The target is diadenosine tetraphosphate hydrolase from Cytobacillus horneckiae.

Target sequence: MRIIFENENWILSYGPINSQIAGYLYLEPKRHVEYWTELNDVELTAMGPIIKQVEAMLKDRLNIDRLYVVTISEAVRHLHLHLIPREEGGNVKGLPLIERALNPQERTTDSNTEAVNQLIQQLTLYMTKA

Starting binder sequence: MSLESPDFFAEQPERLRRLEFDSLEKLERFVSDPSQMADVRLERIEGPDSYRIIARFKGVERVFVVRKRNGKFVFEAV

The predicted pose of the binder on its target:
């Protein structure tokens, strides 16, 4: 996992590279909670602006049309949001795209790690300027 | 259905170390949750704020140290 942005309440990190979805991110609270009802008002208030900034960043840096926000925390019992960008004109969207993100392929082919690292650096700079 | 990698302790130590737990009981419950299927042993080491957690998952054993910082419990890798 690679950290993109962190503040007092929230951590934004890069999702699994083997999903082959550029800009797929996790957003999770620093305080361990399992359920939405455990978040306090400060945490809840801070969450929305981050999601808004992430979508703006991804639209600016990647050619995306939509950002999916999904909360499924069965394997990792810590509340986290899957931020799954759907590429403009992409062939995969909706539930199939969500499944690809959450169940990445078992084996990894040679991936472009440098391209991912450069993207992470760009996203990190974007988030710190806000 | 696997929705994420089940090897949280082995492959996500940076994410794990960023988490803060309100109590030791919450941390112990997180580590020993049946959905993670870890076999967990807790040992107290040095001082009242320090514990060793030995977690075994799929034949892999990991050791973490638990520290209390500013009223929160956190993992530190060994």
């Amino acid at each position: 996992m690679r950290i993109i942005f962190e503040n007092e309440n929230w951590i934004l990190s890069y999702g699994p590279i083997n999903s082959q979805i550029a800009g797929y991110l996790y957003l999770e609270p620093k305080r361990h909670v399992e359920y939405w009802t455990e978040l306090n008002d400060v945490e809840l208030t801070a969450m929305g602006p981050i999601i808004k900034q992430v979508e703006a960043m991804l639209k600016d840096r990647l050619n995306i049309d939509r950002l999916y926000v999904v909360t499924i925390s069965e394997a990792v019992r810590h509340l986290h949001l899957h931020l799954i960008p759907r590429e403009e004109g992409g062939n995969v969207k909706g539930l199939p795209l969500i499944e690809r993100a959450l169940n990445p392929q078992e084996r990894t082919t040679d991936s472009n790690t440098e391209a991912v690292n450069q993207l992470i650096q760009q996203l990190t700079l974007y988030m710190t300027k806000a | 259905m696997s929705l994420e990698s089940p090897d949280f302790f082995a492959e996500q130590p940076e994410r794990l170390r960023r988490l803060e737990f309100d109590s030791l009981e919450k941390l112990e419950r997180f580590v020993s949750d049946p959905s993670q299927m870890a076999d967990v042993r807790l040992e107290r080491i040095e001082g009242p704020d320090s514990y060793r957690i030995i977690a075994r998952f799929k034949g892999v054993e990991r050791v973490f140290v638990v520290r209390k910082r500013n009223g929160k419990f956190v993992f530190e890798a060994v």

Every structure and outcome below is a computed prediction, untested by experiment.

## Round 1

Four substitutions enter the starting binder, our first template: Asp7 to Glu, Gln12 to Asn, Glu20 to Thr and Asp33 to Ser. Asp7 has no stable contact, Gln12 rests on target Met1, Glu20 pairs its backbone with target Lys30 and His32, and Asp33 lies against target Arg77.

Predicted binding improves, and this variant becomes the template. Thr20 keeps the backbone hydrogen bonds, which need no particular side chain. Glu7 finds no partner, while Asn12 and Ser33 only graze their old ones. Binder Ser2 now meets target Pro16, and Phe9 replaces Phe8 against target Val76. These contacts do not clearly explain the gain.

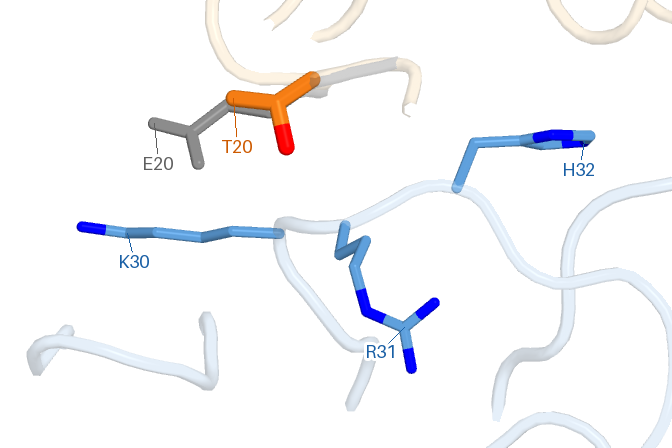
Glu20 to Thr beside target Lys30, Arg31 and His32, with the old side chain gray, the new one orange and target residues blue. The close-ups each come from a single predicted structure, whose polar contacts are dashed; the text goes by what most predictions agree on, which may be fewer bonds.

## Round 2

Phe8 to Tyr and Pro34 to Ala come next. Phe8 only brushes target Val76, and Pro34 has no lasting contact.

Interaction with the target is predicted to be more favoured, so both are carried forward. The pose shifts: Tyr8 packs against target Val76 and hydrogen-bonds to target Glu28, while Ala34 grazes target Ala75. Binder Glu7 gains a salt bridge to target Arg2, though the new Ser2 and Phe9 contacts fade. Tyrosine plausibly suits this spot by offering a ring to the valine and a hydroxyl to the carboxylate, but Ala34 may contribute too.

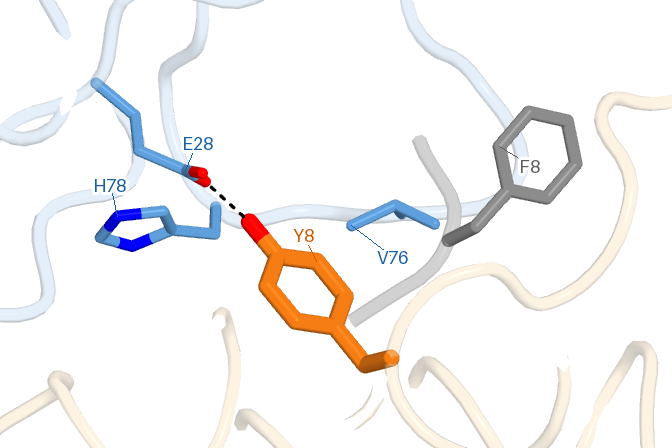
Phe8 to Tyr near target Glu28, Val76 and His78, with the earlier binder overlaid.

## Round 3

The substitutions are Pro6 to Arg, Lys26 to Glu and Met37 to Asp. Pro6 has no regular partner, Lys26 touches target His32 and forms a salt bridge with target Glu38, and Met37 sits on target Ala75.

Once these are made, the binder is expected to grip more tightly, and the template takes all three. Glu26 gives up the salt bridge, Arg6 skims target Glu106, and Asp37 stays on target Ala75. The benefit may be indirect, arising in the binder's first helix: Leu3 now packs against target Pro16, and Glu4 gains hydrogen bonds to the backbone of target Glu74 and Ala75.

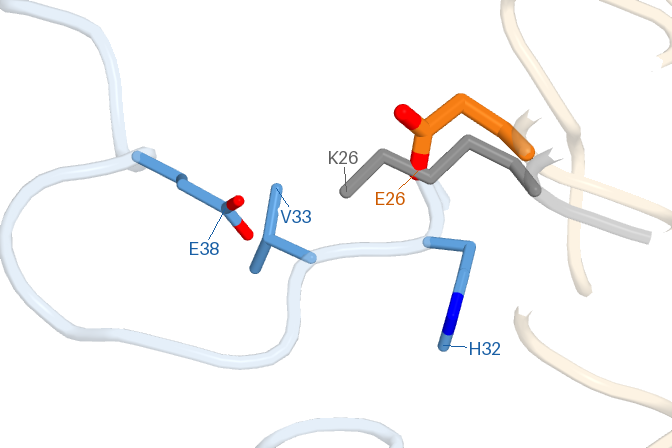
Lys26 to Glu near target His32, Val33 and Glu38.

## Round 4

This round combines Arg15 to Lys, Arg29 to Ala and Lys72 to Arg. Arg15 lies on target Tyr26 and pairs with target Glu28, Arg29 forms salt bridges with target Glu34 and Glu38, and Lys72 hardly reaches target Arg31.

Predicted affinity sinks far below the template's, and the variant is dropped. No reliable pose emerges, so there are no new contacts to read. Alanine cannot make salt bridges, and lysine lacks arginine's broad, flat hydrogen-bonding group; either loss could matter.

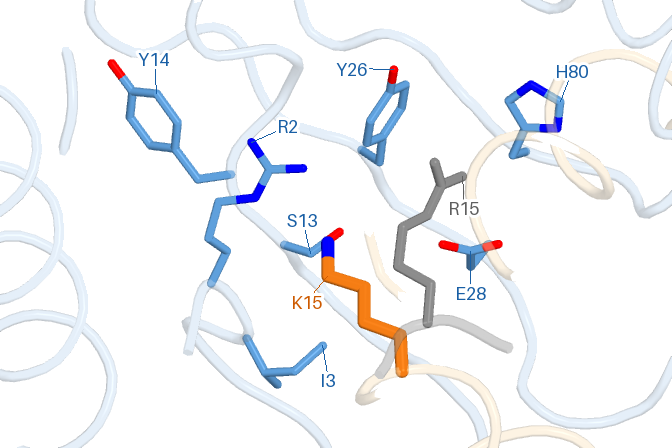
Arg15 to Lys, overlaid on the template, near target Ser13, Tyr26 and Glu28.

## Round 5

Glu7 to Met is paired with Glu14 to Phe. Glu7 bridges to target Arg2 and rests on target Pro16 and Tyr26, while Glu14 lies against target Met1 and Ile3.

The pair greatly weakens computed affinity, and the template stands. Met7 retains only target Pro16, and Phe14 only target Met1. Binder Glu4 also loses its bonds to the backbone of target Glu74 and Ala75. Removing the salt bridge may loosen the first helix, although Phe14 could also be responsible.

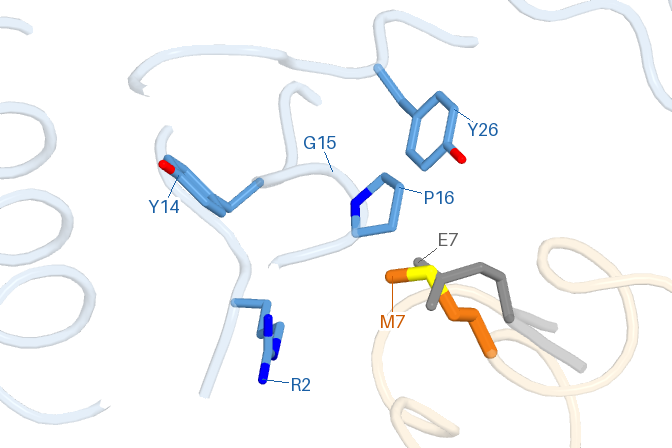
Glu7 to Met beside target Arg2, Pro16 and Tyr26.

## Round 6

Here the substitutions are Asn12 to Arg, Glu14 to Phe and Thr20 to Glu. Asn12 touches target Arg2, Glu14 meets target Met1 and Ile3, and Thr20 bonds through its backbone to target Lys30 and His32.

Modelled binding is much weaker, so none is kept. Locally, things look promising: Arg12 meets target Met1, Phe14 covers target Met1, Arg2 and Ile3, and Glu20 adds a salt bridge to target Lys30. Yet binder Leu3 leaves target Pro16, and Glu4 loses the same backbone bonds as before. Both Phe14 variants share that loss, suggesting that the bulky ring may displace the first helix.

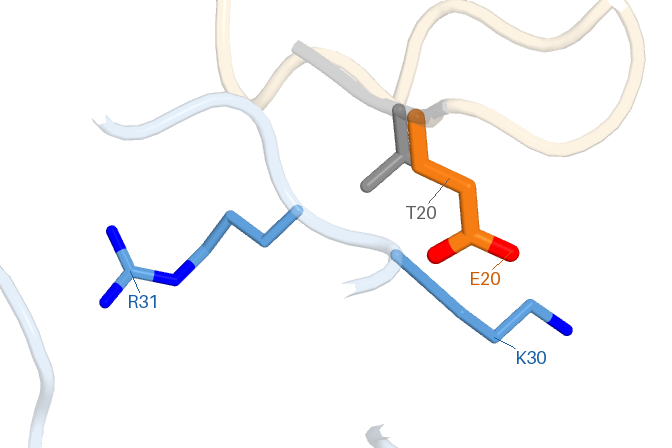
Thr20 to Glu beside target Lys30 and Arg31.

## Round 7

Tyr8 to Asp, Phe21 to Trp, Asp22 to Pro and Glu26 to Lys are tried together. Tyr8 engages target Glu28 and Val76, Phe21 packs against target His32, Asp22 pairs with target Arg31, and Glu26 grazes target His32.

Interaction is predicted to be strongly disfavoured, leaving the template in place. The binder has no dependable placement. Asp8 would bring negative charge toward target Glu28, and Pro22 cannot form a salt bridge. Lys26, present in earlier templates, is a less likely cause.

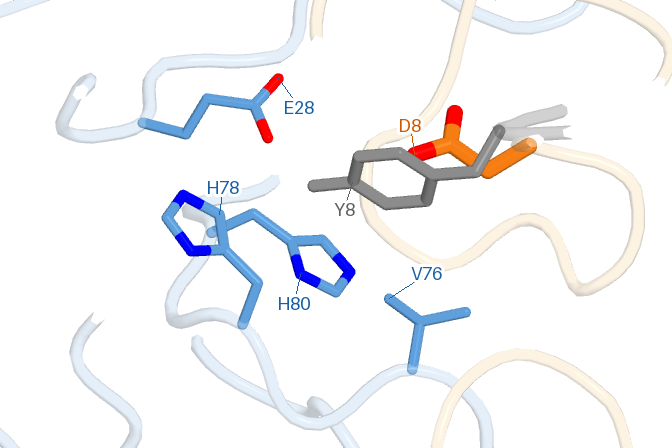
Tyr8 to Asp, overlaid on the template, near target Glu28, Val76 and His78.

## Round 8

Ser2 to His accompanies Phe30 to Arg. Ser2 makes slight contact with target Ala75, whereas Phe30 nestles among target His32, Val76 and His78.

With these, the binder is expected to grip far more loosely, and both are discarded. Its position becomes uncertain. Arg30 is the likelier cause, since it puts a flexible, charged chain where a nonpolar ring fitted, but His2 is not tested separately.

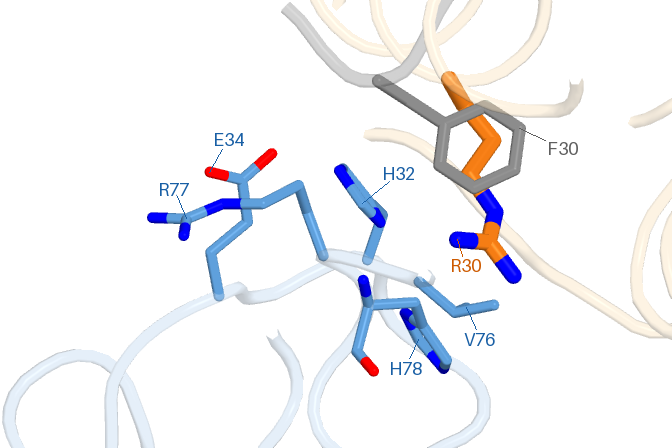
Phe30 to Arg among target His32, Val76 and His78.

## Round 9

The next pair is Leu19 to Asp and Arg29 to Glu. Leu19 leans on target His78, and Arg29 pairs with target Glu34 and Glu38.

Computed affinity falls well below that of the template, which is retained. No convincing complex forms in the model. Glu29 would face two like charges, and Asp19 would replace a hydrophobic contact with a group that prefers water.

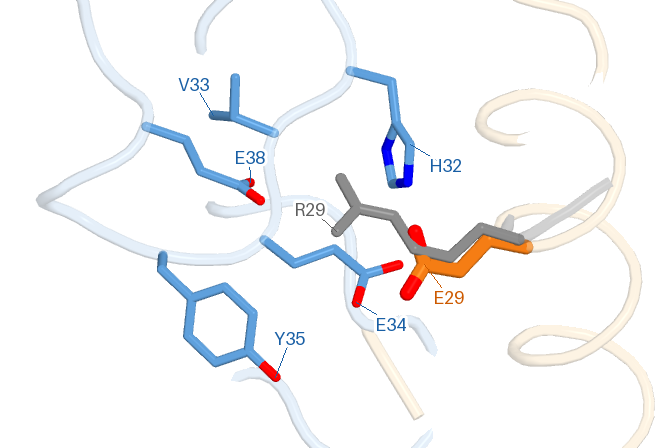
Arg29 to Glu, overlaid on the template, near target Glu34, Tyr35 and Glu38.

## Round 10

This variant carries Tyr8 to Ser, Thr20 to Ile, Phe30 to Asn and Ser33 to Asp. Tyr8 and Phe30 both touch target Val76 among their other partners, Thr20 pairs with the target backbone, and Ser33 meets target Arg77.

The set sharply lowers predicted affinity and is set aside. The pose is unresolved. Replacing both rings with small polar groups probably strips the packing around target Val76; Asp33 simply restores the starting residue.

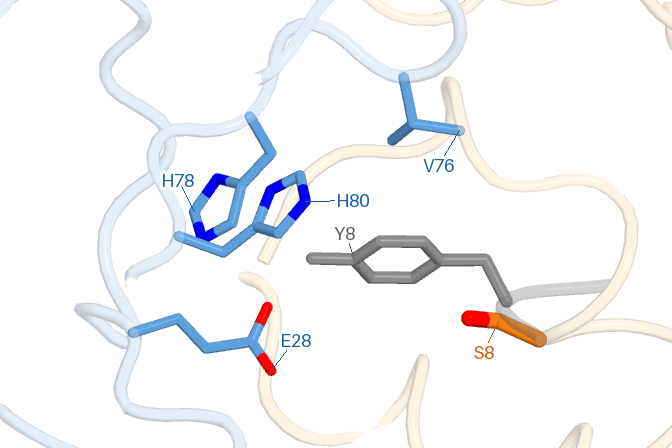
Tyr8 to Ser, overlaid on the template, near target Glu28, Val76 and His78.

## Round 11

The first helix receives Glu7 to Met, Tyr8 to Lys and Ala10 to Glu. Glu7 pairs with target Arg2, Tyr8 contacts target Glu28 and Val76, and Ala10 has no consistent partner.

Predicted binding is far weaker, and the template stays. Met7 still allowed a pose in round 5, but here none is credible, which points toward Lys8 or Glu10. Lysine could in principle pair with target Glu28, yet it lacks a ring to cover target Val76.

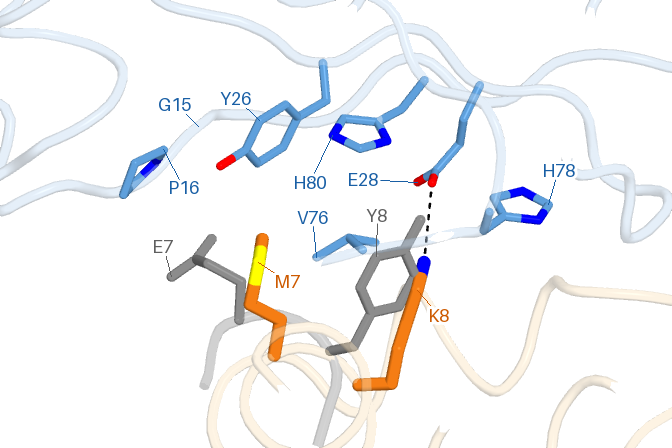
Tyr8 to Lys and Glu7 to Met near target Pro16, Tyr26, Glu28 and Val76.

## Round 12

Glu7 to Asp comes with Glu14 to Ile. Glu7 reaches target Arg2, Pro16 and Tyr26, and Glu14 spans target Met1 and Ile3.

Interaction is disfavoured in the model, so the variant is not adopted. Asp7 preserves the salt bridge but no longer packs on target Pro16 or Tyr26. Ile14 keeps only target Ile3, and binder Glu4 loses its bond to target Glu74. Side-chain reach may therefore matter as well as charge.

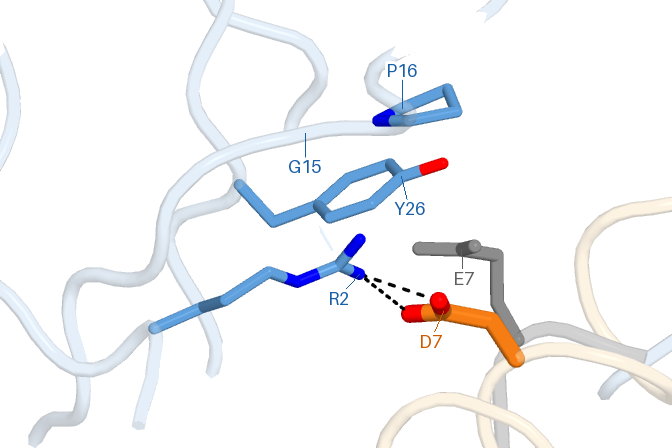
Glu7 to Asp beside target Arg2, Pro16 and Tyr26.

## Round 13

The second helix receives Arg15 to Glu and Arg18 to His. Arg15 contacts target Tyr26 and Glu28, while Arg18 lies on target Ile11 and bridges to target Glu6.

The predicted grip becomes much looser, and neither is carried forward. The binder cannot be placed reliably. Both salt bridges are probably forfeited: Glu15 would repel target Glu28, and histidine is shorter than arginine and mostly neutral.

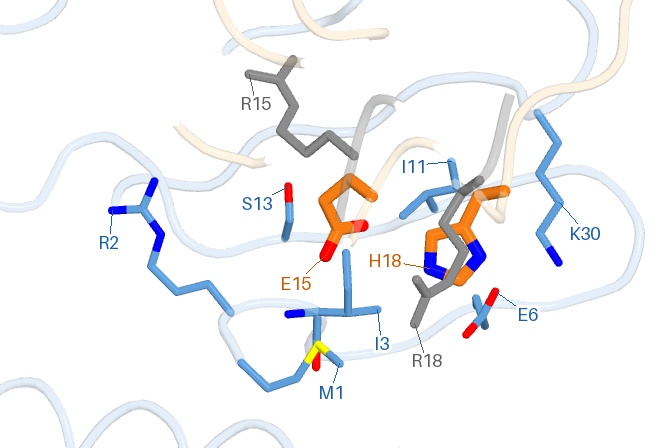
Arg18 to His and Arg15 to Glu, overlaid on the template, near target Glu6, Ile11 and Ser13.

## Round 14

Tyr8 to Ile, Phe9 to Val, Glu11 to Met and Leu19 to Met are combined. Tyr8 engages target Glu28 and Val76, and Leu19 touches target His78. Phe9 and Glu11 merely skim target Val76 and Arg2, respectively.

Modelled affinity drops far beneath the template's, and the set is rejected. No trustworthy pose results. Ile8 offers neither ring nor hydroxyl, so hydrophobicity alone may be insufficient there, though the other substitutions cloud that reading.

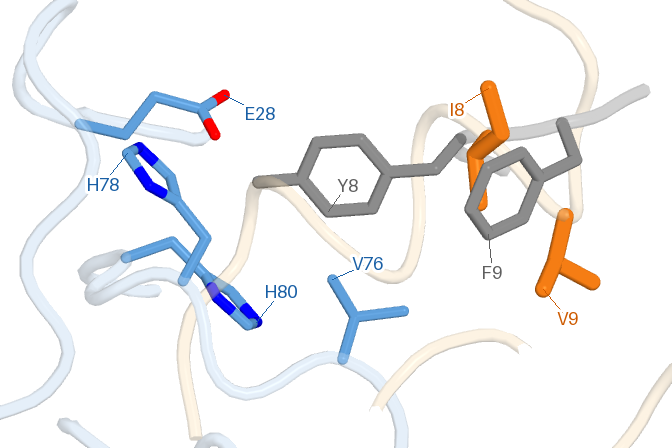
Tyr8 to Ile and Phe9 to Val, overlaid on the template, near target Glu28, Val76 and His78.

## Round 15

The substitutions are Glu4 to Asn, Glu11 to Pro, Arg18 to Lys and Leu19 to Lys. Glu4 hydrogen-bonds to target His80 and the backbone of target Glu74, Ala75 and Val76. Glu11 grazes target Arg2, Arg18 pairs with target Glu6, and Leu19 rests on target His78.

Together they severely weaken predicted affinity, and the template holds. The binding mode is unclear. The shorter, neutral Asn4 probably cannot reproduce glutamate's hydrogen bonds, and Pro11 may distort the helix.

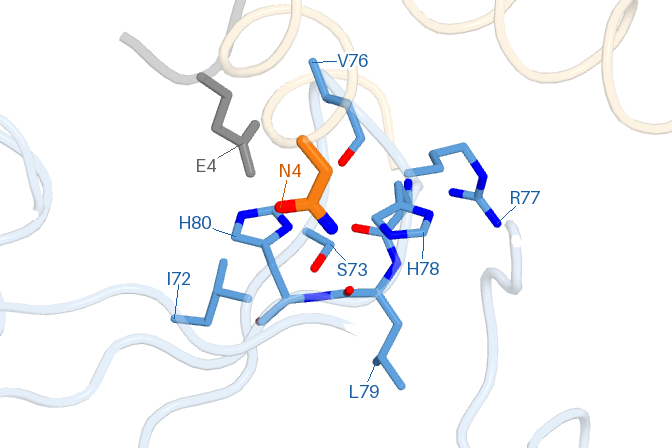
Glu4 to Asn, overlaid on the template, near target Ser73, Val76 and His80.

## Round 16

Glu11 to Gln is joined by Ala34 to Pro. Glu11 has only glancing contact with target Arg2, as does Ala34 with target Ala75.

Computed binding is much weaker, with no settled pose, so both are dropped. The contacts do not explain this. Proline can strain a helix, but earlier templates tolerated Pro34, so any such effect would depend on the intervening substitutions.

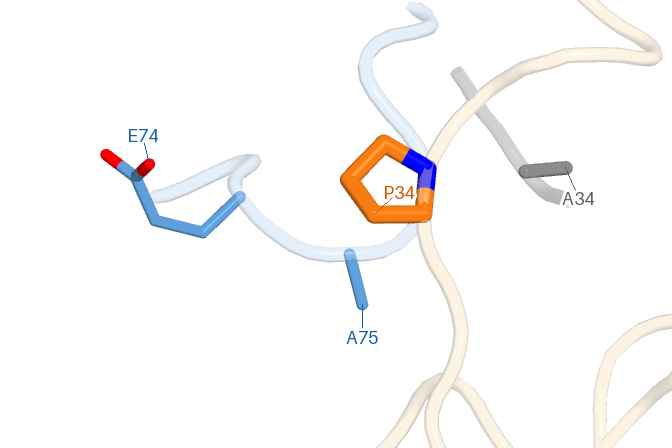
Ala34 to Pro, overlaid on the template, beside target Glu74 and Ala75.

## Round 17

Leu3 to Gln, Phe21 to Tyr and Ala34 to Glu are made together. Leu3 packs against target Pro16 and Pro104, Phe21 meets target His32, and Ala34 brushes target Ala75.

Interaction is expected to be heavily disfavoured, and the template remains. The model offers no firm placement. Polar Gln3 probably suits the two proline rings poorly, while Tyr21 or Glu34 might crowd the interface.

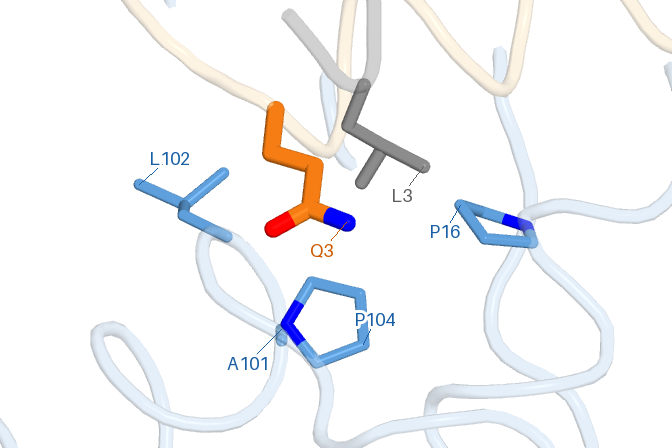
Leu3 to Gln near target Pro16, Leu102 and Pro104.

## What this target wants

The overall best design comes from round 3 and carries the substitutions of the first three rounds. It is predicted to bind far better than the start, with a confidently modelled interface.

Final binder sequence: MSLESREYFAENPERLRRLTFDSLEELERFVSSASQDADVRLERIEGPDSYRIIARFKGVERVFVVRKRNGKFVFEAV

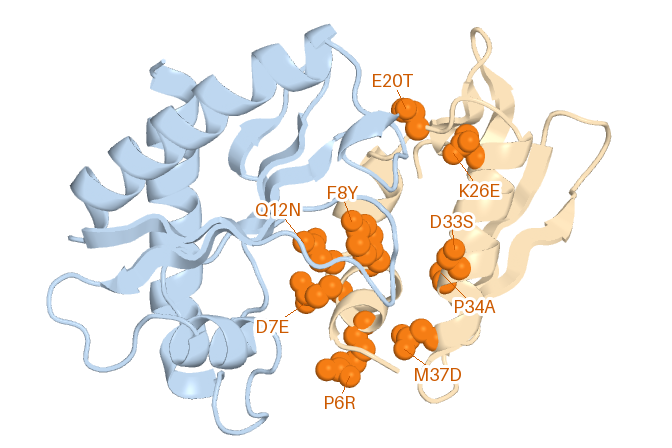
The final complex, with the target pale blue, the binder pale orange and side chains that differ from the start as orange spheres.

Because substitutions always come in groups, individual preferences are inferences. In the binder's first helix, the predictions favour nonpolar Leu3 against target Pro16 and Pro104, Glu4 bonded to target His80 and the Glu74 to Val76 backbone, Glu7 reaching target Arg2, and Tyr8 linking target Glu28 and Val76.

They also favour complementary charges: binder Arg15, Arg18 and Arg29 face target Glu28, Glu6 and the Glu34/Glu38 pair, respectively, and binder Asp22 faces target Arg31. Hydrophobic Leu19, Phe21 and Phe30 on the binder cover the patch around target His32, Val76 and His78, while position 20 contributes backbone pairing.

The predictions argue against reversing or removing those charges, making the hydrophobic contacts polar, losing the ring at binder position 8, or replacing binder Glu14 with a bulky nonpolar residue. They also disfavour gaining local contacts at the expense of the first helix's hold on the target.